# Reading an Antibody Interface, One Swap at a Time

## The target and its site

The target is a head-tail connector protein from Bacillaceae, and the sequence used here may be only one domain of it. In bacterial viruses, proteins of this family help join the DNA-filled head to the tail.

Target sequence: MKDDLLTLCKRQLRFEIDESDQDEDLNFLIESTKEELIKSGVEDDESKMYKRLVVLMVQKAYEGEETPKNLDKSIQALILKLKSW

The binder is an antibody Fv, made of one heavy-chain and one light-chain variable domain. Residues are numbered sequentially along each chain.

Starting design: VH: DVQLQESGPSLVKPSQTLSLTCSVTGDSISLQVWSWIRKFPGNRLEYMGYVNDGGDTAYNPSLKSRISITRDTSKNQYYLDLNSVTTEDTATYYCANLARRYWGQGTLVTVSA VL: DIVLTQSPATLSVTPGNSVSLSCRASQSISDFFHWYQQKSHESPRLLIKYVDTLVSGIPSRFRGRGRGTRFRLSINSVETEDFGMYFCQQAEGNTATFGGGTKLEIK

Both the structures and the binding outcomes below are computed: a model generates each interface and a score predicts its effect, with nothing measured at the bench.

The site combines helix and loop. Its helical part offers Lys39, Ser40, Lys48, Met49, Leu78, Leu80, Lys81, Leu82 and Lys83. Its loops add Gly41, Glu43, Asp45, Glu46, Ser47, Ser84 and Trp85, the last residue of the chain. A binder therefore meets a greasy patch and an exposed tryptophan, ringed by lysines and a few acids.

In the starting model, both chains crowd around target Trp85. Heavy-chain Arg100 forms a salt bridge with target Glu43, heavy-chain Asp53 pairs with target Lys83, and light-chain Asp52 pairs with target Lys48. Each step below tests a swap on the template, meaning the best design so far.

## Step 1: arginine in place of heavy-chain Leu31

Leu31 sits in the first heavy-chain loop (CDR-H1). Its backbone hydrogen-bonds to target Lys83, while its greasy side chain has no listed contact. The swap brings in a long, positively charged side chain.

Were the binder to carry arginine in place of Leu31, how would it fare against the target relative to the template?

**Prediction:** Likely on par with the template, which stays as it was. The Arg31 side chain hydrogen-bonds to the backbone of target Lys39, but the backbone bond to Lys83 is gone. One polar contact probably offsets the other.

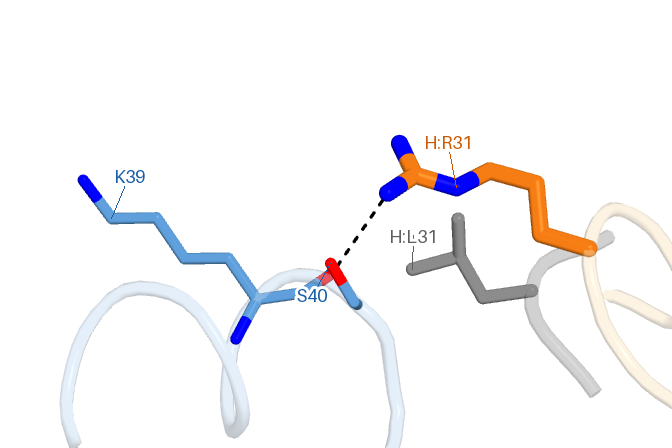
Heavy-chain arginine in place of Leu31, with the old side chain in gray, the new one in orange and target residues Lys39 and Ser40 in blue. These views use one predicted model apiece and draw its polar contacts as dashes; a bond that most other predictions lack is treated as absent in the text.

## Step 2: isoleucine in place of heavy-chain Ala99

Ala99 lies in the third heavy-chain loop (CDR-H3), where its small side chain rests against target Lys83 and Trp85. Isoleucine is also greasy, but bulkier.

Does the variant with isoleucine in place of Ala99 lose affinity for the target?

**Prediction:** Yes, affinity is lost, and by a wide margin. The template keeps Ala99. The model cannot settle on a placement for this variant, so there are no new contacts to read. The likely reason is size: this spot seems to have little room beyond alanine.

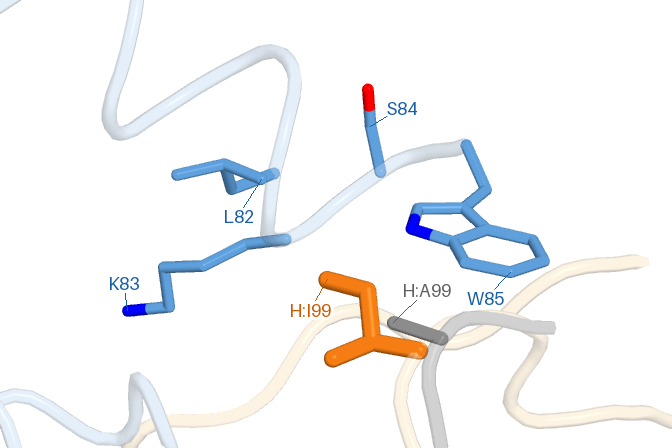
Heavy-chain isoleucine in place of Ala99, laid onto the earlier design's pose, with target residues Leu82, Lys83, Ser84 and Trp85.

## Step 3: proline in place of heavy-chain Leu98

Leu98, next door in CDR-H3, packs against target Trp85. Proline is nonpolar too, but smaller and more rigid.

Does the variant with proline in place of Leu98 represent an improvement in binding to the target?

**Prediction:** Yes, an improvement, and Pro98 joins the template. It still packs on Trp85. Elsewhere, the heavy-chain Gln32 side chain now hydrogen-bonds to the backbone of target Gly41, and light-chain Glu92 forms a salt bridge with target Lys81. Proline's rigidity may help by steadying the loop, though the contacts alone cannot prove it.

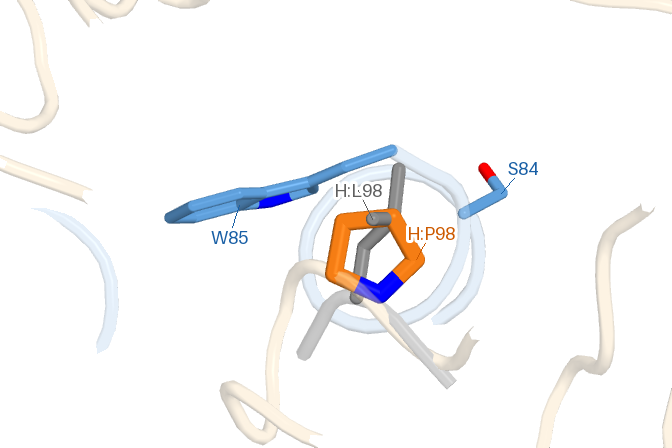
Heavy-chain proline in place of Leu98, with target residues Ser84 and Trp85.

## Step 4: tyrosine in place of heavy-chain Asn97

Asn97, also in CDR-H3, only grazes target Lys83. Tyrosine would put a large aromatic ring there.

Is tyrosine in place of Asn97 a gain-of-affinity substitution?

**Prediction:** No, it is expected to reduce affinity, so Asn97 stays in the template. Tyr97 finds no lasting contact of its own. On the light chain, Thr53 gains packing on target Ser47, Ala91 a backbone hydrogen bond to Lys81, and Ala96 packing on Trp85. Against that, three contacts vanish: heavy-chain Gln32 with Gly41, heavy-chain Tyr50 with Ser84, and light-chain Leu46 with Trp85. The bulky ring probably disturbs its surroundings without earning a contact in return.

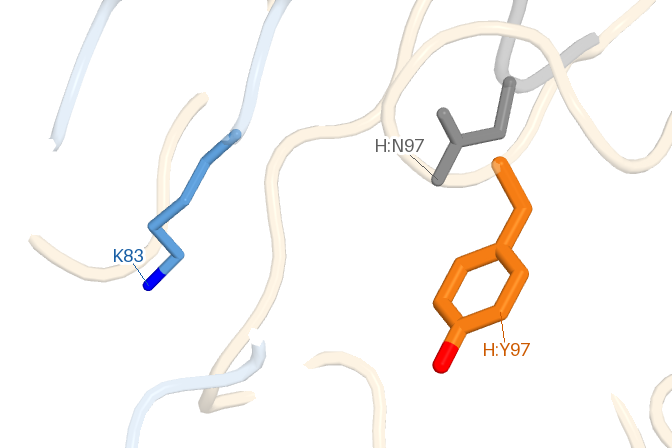
Heavy-chain tyrosine in place of Asn97, with target residue Lys83.

## Step 5: tyrosine in place of light-chain Lys49, with arginine in place of light-chain Tyr50

These neighbors sit at the edge of the second light-chain loop (CDR-L2). Lys49 forms a salt bridge with target Asp45 and packs on Trp85. Tyr50 packs on target Ser47, Met49, Leu82 and Trp85, and its backbone hydrogen-bonds to Lys48.

Is this pair of swaps deleterious to binding of the target?

**Prediction:** Yes, strongly deleterious. The template keeps both original residues. No dependable placement emerges, so the new contacts cannot be described. As an inference, the pair takes a positive charge away from Asp45 and an aromatic ring away from the greasy patch. Because the swaps came together, the damage cannot be assigned to either one.

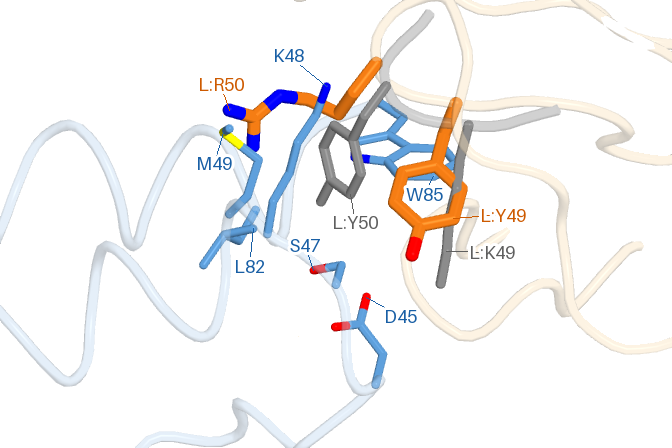
Light-chain tyrosine in place of Lys49 and arginine in place of Tyr50, laid onto the earlier design's pose, with target residues Asp45, Ser47, Lys48, Met49, Leu82 and Trp85.

## Step 6: arginine in place of heavy-chain Leu31, with threonine in place of heavy-chain Asn52

In the template, the backbone of Leu31 hydrogen-bonds to target Lys83. Asn52, in the second heavy-chain loop (CDR-H2), makes only glancing contact with target Leu80.

Determine whether binding rises after this pair of swaps.

**Prediction:** Yes, it rises, and both Arg31 and Thr52 enter the template. Residue 31 keeps its backbone bond to Lys83, and Thr52 touches Leu80 as lightly as asparagine did. The one listed gain is heavy-chain Tyr50 packing on Leu80. These contacts do not fully explain the improvement. Arginine alone was neutral in Step 1, but on a template without Pro98, so the credit cannot be divided.

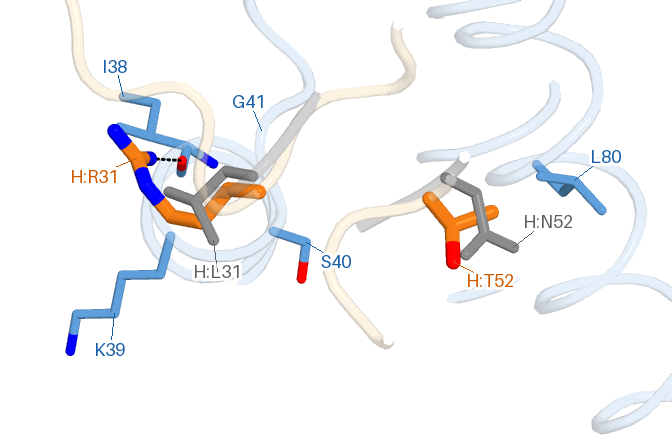
Heavy-chain arginine in place of Leu31 and threonine in place of Asn52, with target residues Ile38, Lys39, Ser40, Gly41 and Leu80.

## Step 7: serine in place of heavy-chain Asp56, with isoleucine in place of light-chain Ala91

Asp56, in CDR-H2, has no steady contact with the target. Ala91, in the third light-chain loop (CDR-L3), packs on target Trp85.

Were the binder to carry both swaps, how would it fare against the target relative to the template?

**Prediction:** Likely worse than the template, which keeps Asp56 and Ala91. Ser56 still touches nothing. Ile91 packs on Trp85 and adds a backbone hydrogen bond to Lys81, as does light-chain Gly93. The salt bridge between light-chain Glu92 and Lys81 disappears, however. Losing that charge pairing may outweigh the new bonds, but the two swaps were not tested apart.

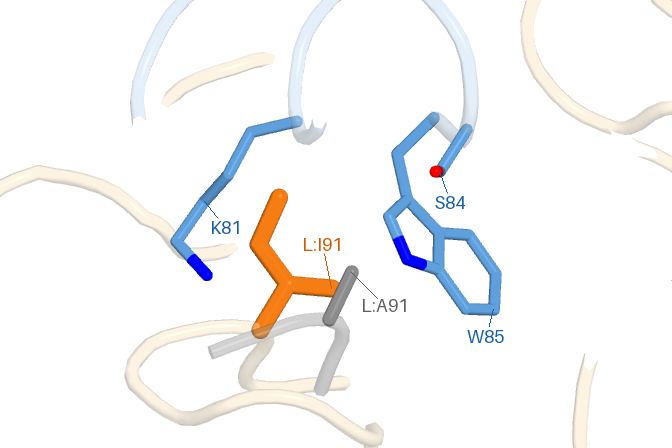
Light-chain isoleucine in place of Ala91, with target residues Lys81, Ser84 and Trp85.

## Step 8: tyrosine in place of heavy-chain Gln32

Gln32 is in CDR-H1, and its side chain hydrogen-bonds to the backbone of target Gly41.

Does the variant with tyrosine in place of Gln32 lose affinity for the target?

**Prediction:** Yes, affinity is lost, and Gln32 remains in the template. Tyr32 packs on Gly41 instead of hydrogen-bonding to it. The backbone bond from heavy-chain Arg31 to Lys83 goes, as does light-chain Tyr50's packing on Trp85, while light-chain Lys49 gains packing on Asp45. A likely reason is that a bulky ring replaces a compact polar group that was already satisfied.

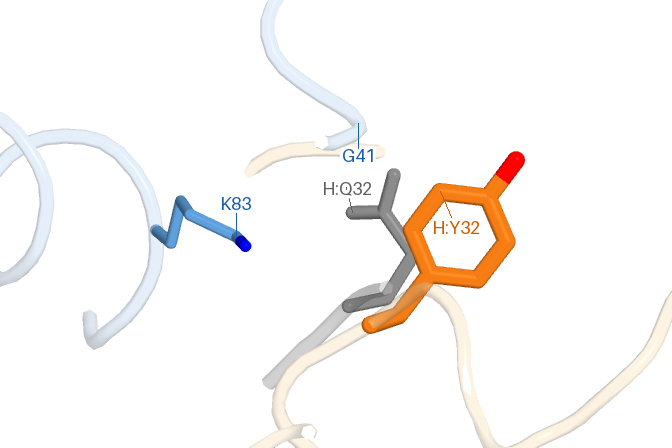
Heavy-chain tyrosine in place of Gln32, with target residues Gly41 and Lys83.

## Step 9: lysine in place of heavy-chain Arg31

Arg31 holds target Lys83 through a backbone hydrogen bond. Lysine keeps the positive charge on a differently shaped side chain.

Does the variant with lysine in place of Arg31 represent an improvement in binding to the target?

**Prediction:** No; binding is expected to be neither better nor worse, and the template keeps Arg31. Lys31 makes the same backbone bond to Lys83. With both charge and contact preserved, a flat result is unsurprising.

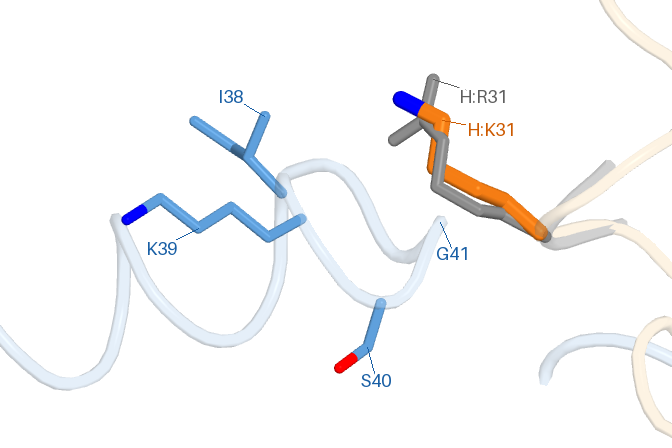
Heavy-chain lysine in place of Arg31, with target residues Ile38, Lys39, Ser40 and Gly41.

## Step 10: tryptophan in place of heavy-chain Ala99

Ala99 still packs on target Lys83 and Trp85. Tryptophan, the largest side chain, could in principle stack on other aromatics.

Is tryptophan in place of Ala99 a gain-of-affinity substitution?

**Prediction:** No, it is predicted to reduce affinity severely, and Ala99 stays. Again the model reaches no trustworthy placement, leaving no contacts to interpret. Together with the isoleucine result, this suggests that bulk itself is the problem here.

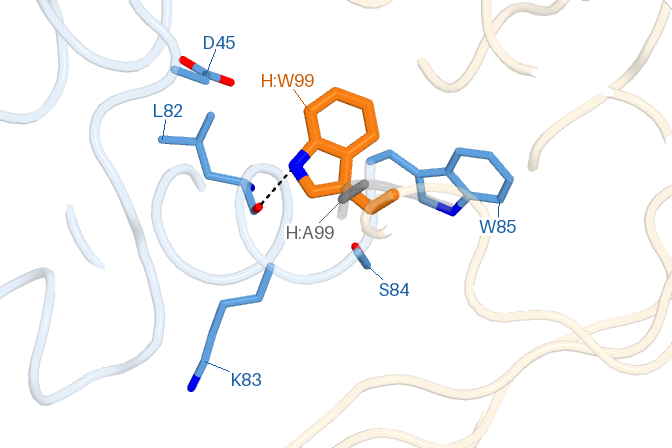
Heavy-chain tryptophan in place of Ala99, with target residues Asp45, Leu82, Lys83, Ser84 and Trp85.

## Step 11: tyrosine in place of heavy-chain Pro98

Pro98 packs on target Trp85. Tyrosine would offer an aromatic ring to the same partner.

Is tyrosine in place of Pro98 deleterious to binding of the target?

**Prediction:** Yes, markedly deleterious, so Pro98 is retained. The interface is not modelled with any confidence, and no new contact can be claimed. Tyrosine is larger than both leucine and proline, which did give readable interfaces, so size is the plausible culprit.

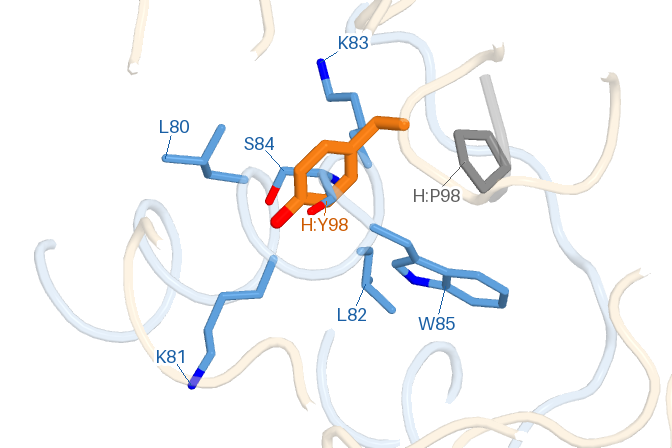
Heavy-chain tyrosine in place of Pro98, laid onto the earlier design's pose, with target residues Leu80, Lys81, Leu82, Lys83, Ser84 and Trp85.

## Step 12: phenylalanine in place of heavy-chain Asn97

Asn97 makes only slight contact with target Lys83. Phenylalanine is aromatic, like tyrosine, but lacks the hydroxyl group.

Determine whether binding rises after phenylalanine replaces Asn97.

**Prediction:** No, it falls sharply, and the template keeps Asn97. Phe97 touches Lys83 as faintly as asparagine did. On the light chain, Lys49 and Tyr50 both lose their packing on Trp85, and Glu92 loses its salt bridge with Lys81. New packing of Lys49 on Asp45 and Thr53 on Ser47 does not make up for this. As with tyrosine, a large ring here seems to cost more than it brings.

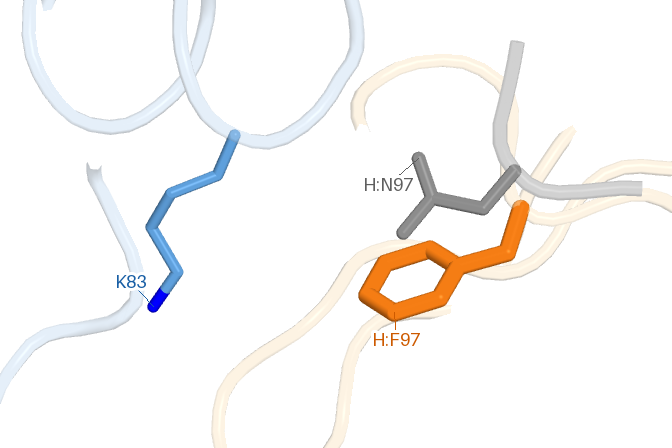
Heavy-chain phenylalanine in place of Asn97, with target residue Lys83.

## Step 13: lysine in place of heavy-chain Tyr50

Tyr50, in CDR-H2, packs on target Leu80 and Ser84. Lysine swaps its ring for a flexible, charged chain.

Were the binder to carry lysine in place of Tyr50, how would it fare against the target relative to the template?

**Prediction:** Likely worse than the template, where Tyr50 stays. Lys50 hydrogen-bonds to Ser84 but no longer packs on Leu80. Heavy-chain Gln32 loses its bond to Gly41 and light-chain Gln89 its packing on Trp85, while light-chain Lys49 gains packing on Asp45. A charged chain is probably a poor substitute for an aromatic ring beside a leucine.

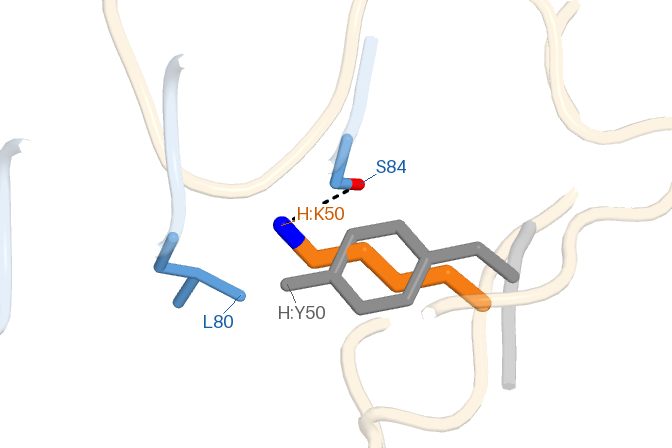
Heavy-chain lysine in place of Tyr50, with target residues Leu80 and Ser84.

## Step 14: glutamate in place of light-chain Thr53

Thr53, in CDR-L2, has no steady contact in the template. Target Ser47 and Lys48 lie nearby.

Does the variant with glutamate in place of Thr53 lose affinity for the target?

**Prediction:** No, it is expected to gain affinity, and Glu53 joins the template. Its side chain packs on Ser47 and Lys48 and hydrogen-bonds to the backbone of Lys48. Light-chain Lys49 also hydrogen-bonds to the backbone of Asp45, and packing on Leu82 passes from light-chain Tyr50 to Phe32. An acid near a lysine is a sensible charge match, and an idle position now has work to do.

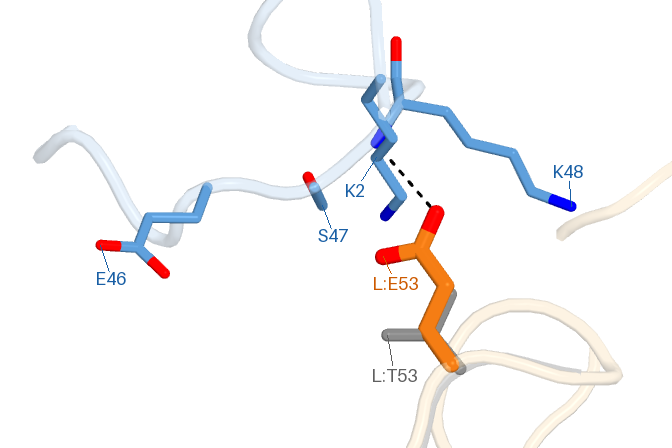
Light-chain glutamate in place of Thr53, with target residues Lys2, Glu46, Ser47 and Lys48.

## Step 15: aspartate in place of light-chain His34

His34, in the first light-chain loop (CDR-L1), packs its ring on target Trp85. Aspartate is smaller and negatively charged.

Does the variant with aspartate in place of His34 represent an improvement in binding to the target?

**Prediction:** No, a regression, and a large one; His34 stays. Asp34 makes no steady contact. Heavy-chain Gln32 loses its bond to Gly41, heavy-chain Tyr50 its packing on Ser84, and light-chain Phe32 its packing on Leu78. The scattered gains, at heavy-chain Ala99 and light-chain Tyr50 and Gly93, do not compensate. The simplest reading is that Trp85 loses an aromatic partner.

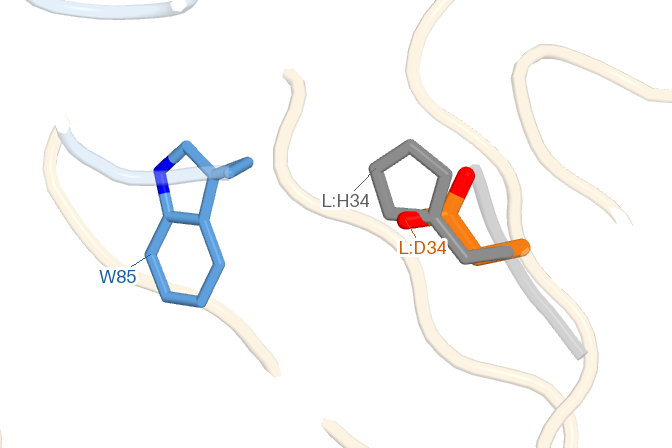
Light-chain aspartate in place of His34, with target residue Trp85.

## The design that comes out ahead

The best design is the template from Step 14. It differs from the start by Arg31, Thr52 and Pro98 on the heavy chain and Glu53 on the light chain, and it is predicted to bind far better than the start.

Final design: VH: DVQLQESGPSLVKPSQTLSLTCSVTGDSISRQVWSWIRKFPGNRLEYMGYVTDGGDTAYNPSLKSRISITRDTSKNQYYLDLNSVTTEDTATYYCANPARRYWGQGTLVTVSA VL: DIVLTQSPATLSVTPGNSVSLSCRASQSISDFFHWYQQKSHESPRLLIKYVDELVSGIPSRFRGRGRGTRFRLSINSVETEDFGMYFCQQAEGNTATFGGGTKLEIK

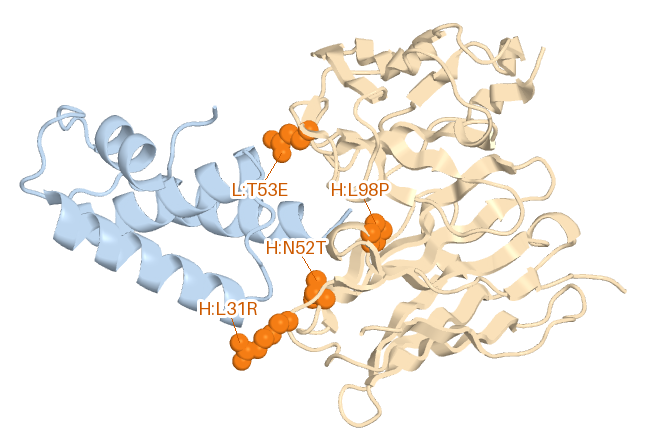
The whole final complex, with the target in pale blue, the binder in pale orange and the side chains that differ from the start as orange spheres.

## What this target wants from a binder

The predictions favor a binder built around target Trp85. Light-chain His34, Leu46, Lys49, Tyr50, Gln89 and Ala91 gather there with heavy-chain Tyr47, Pro98 and Ala99. Position 34 favors the aromatic histidine over a small acid.

Heavy-chain CDR-H3 calls for restraint. Position 99 favors alanine, since both larger side chains tried there fail badly. Position 98 favors compact proline over leucine, and either over tyrosine. Position 97 favors asparagine over large aromatic rings.

Around that core, polar and charged partners matter. Heavy-chain Gln32 suits the backbone of Gly41 better than tyrosine does, and heavy-chain Tyr50 suits its place beside Ser84 better than lysine. Heavy-chain Arg100 faces Glu43, and light-chain Lys49 faces Asp45. Light-chain Asp52 and Glu53 answer Lys48, where an acid is predicted to beat threonine at position 53.

Some lessons stay open. Heavy-chain position 31 accepts arginine or lysine equally well, and the benefit seen when arginine arrived with threonine at position 52 belongs to the pair. The losses from the paired light-chain 49 and 50 swaps, and from the heavy-chain 56 and light-chain 91 swaps, are likewise shared. What the predictions advise against is bulk in CDR-H3, and giving up an aromatic ring where it meets Trp85 or Leu80.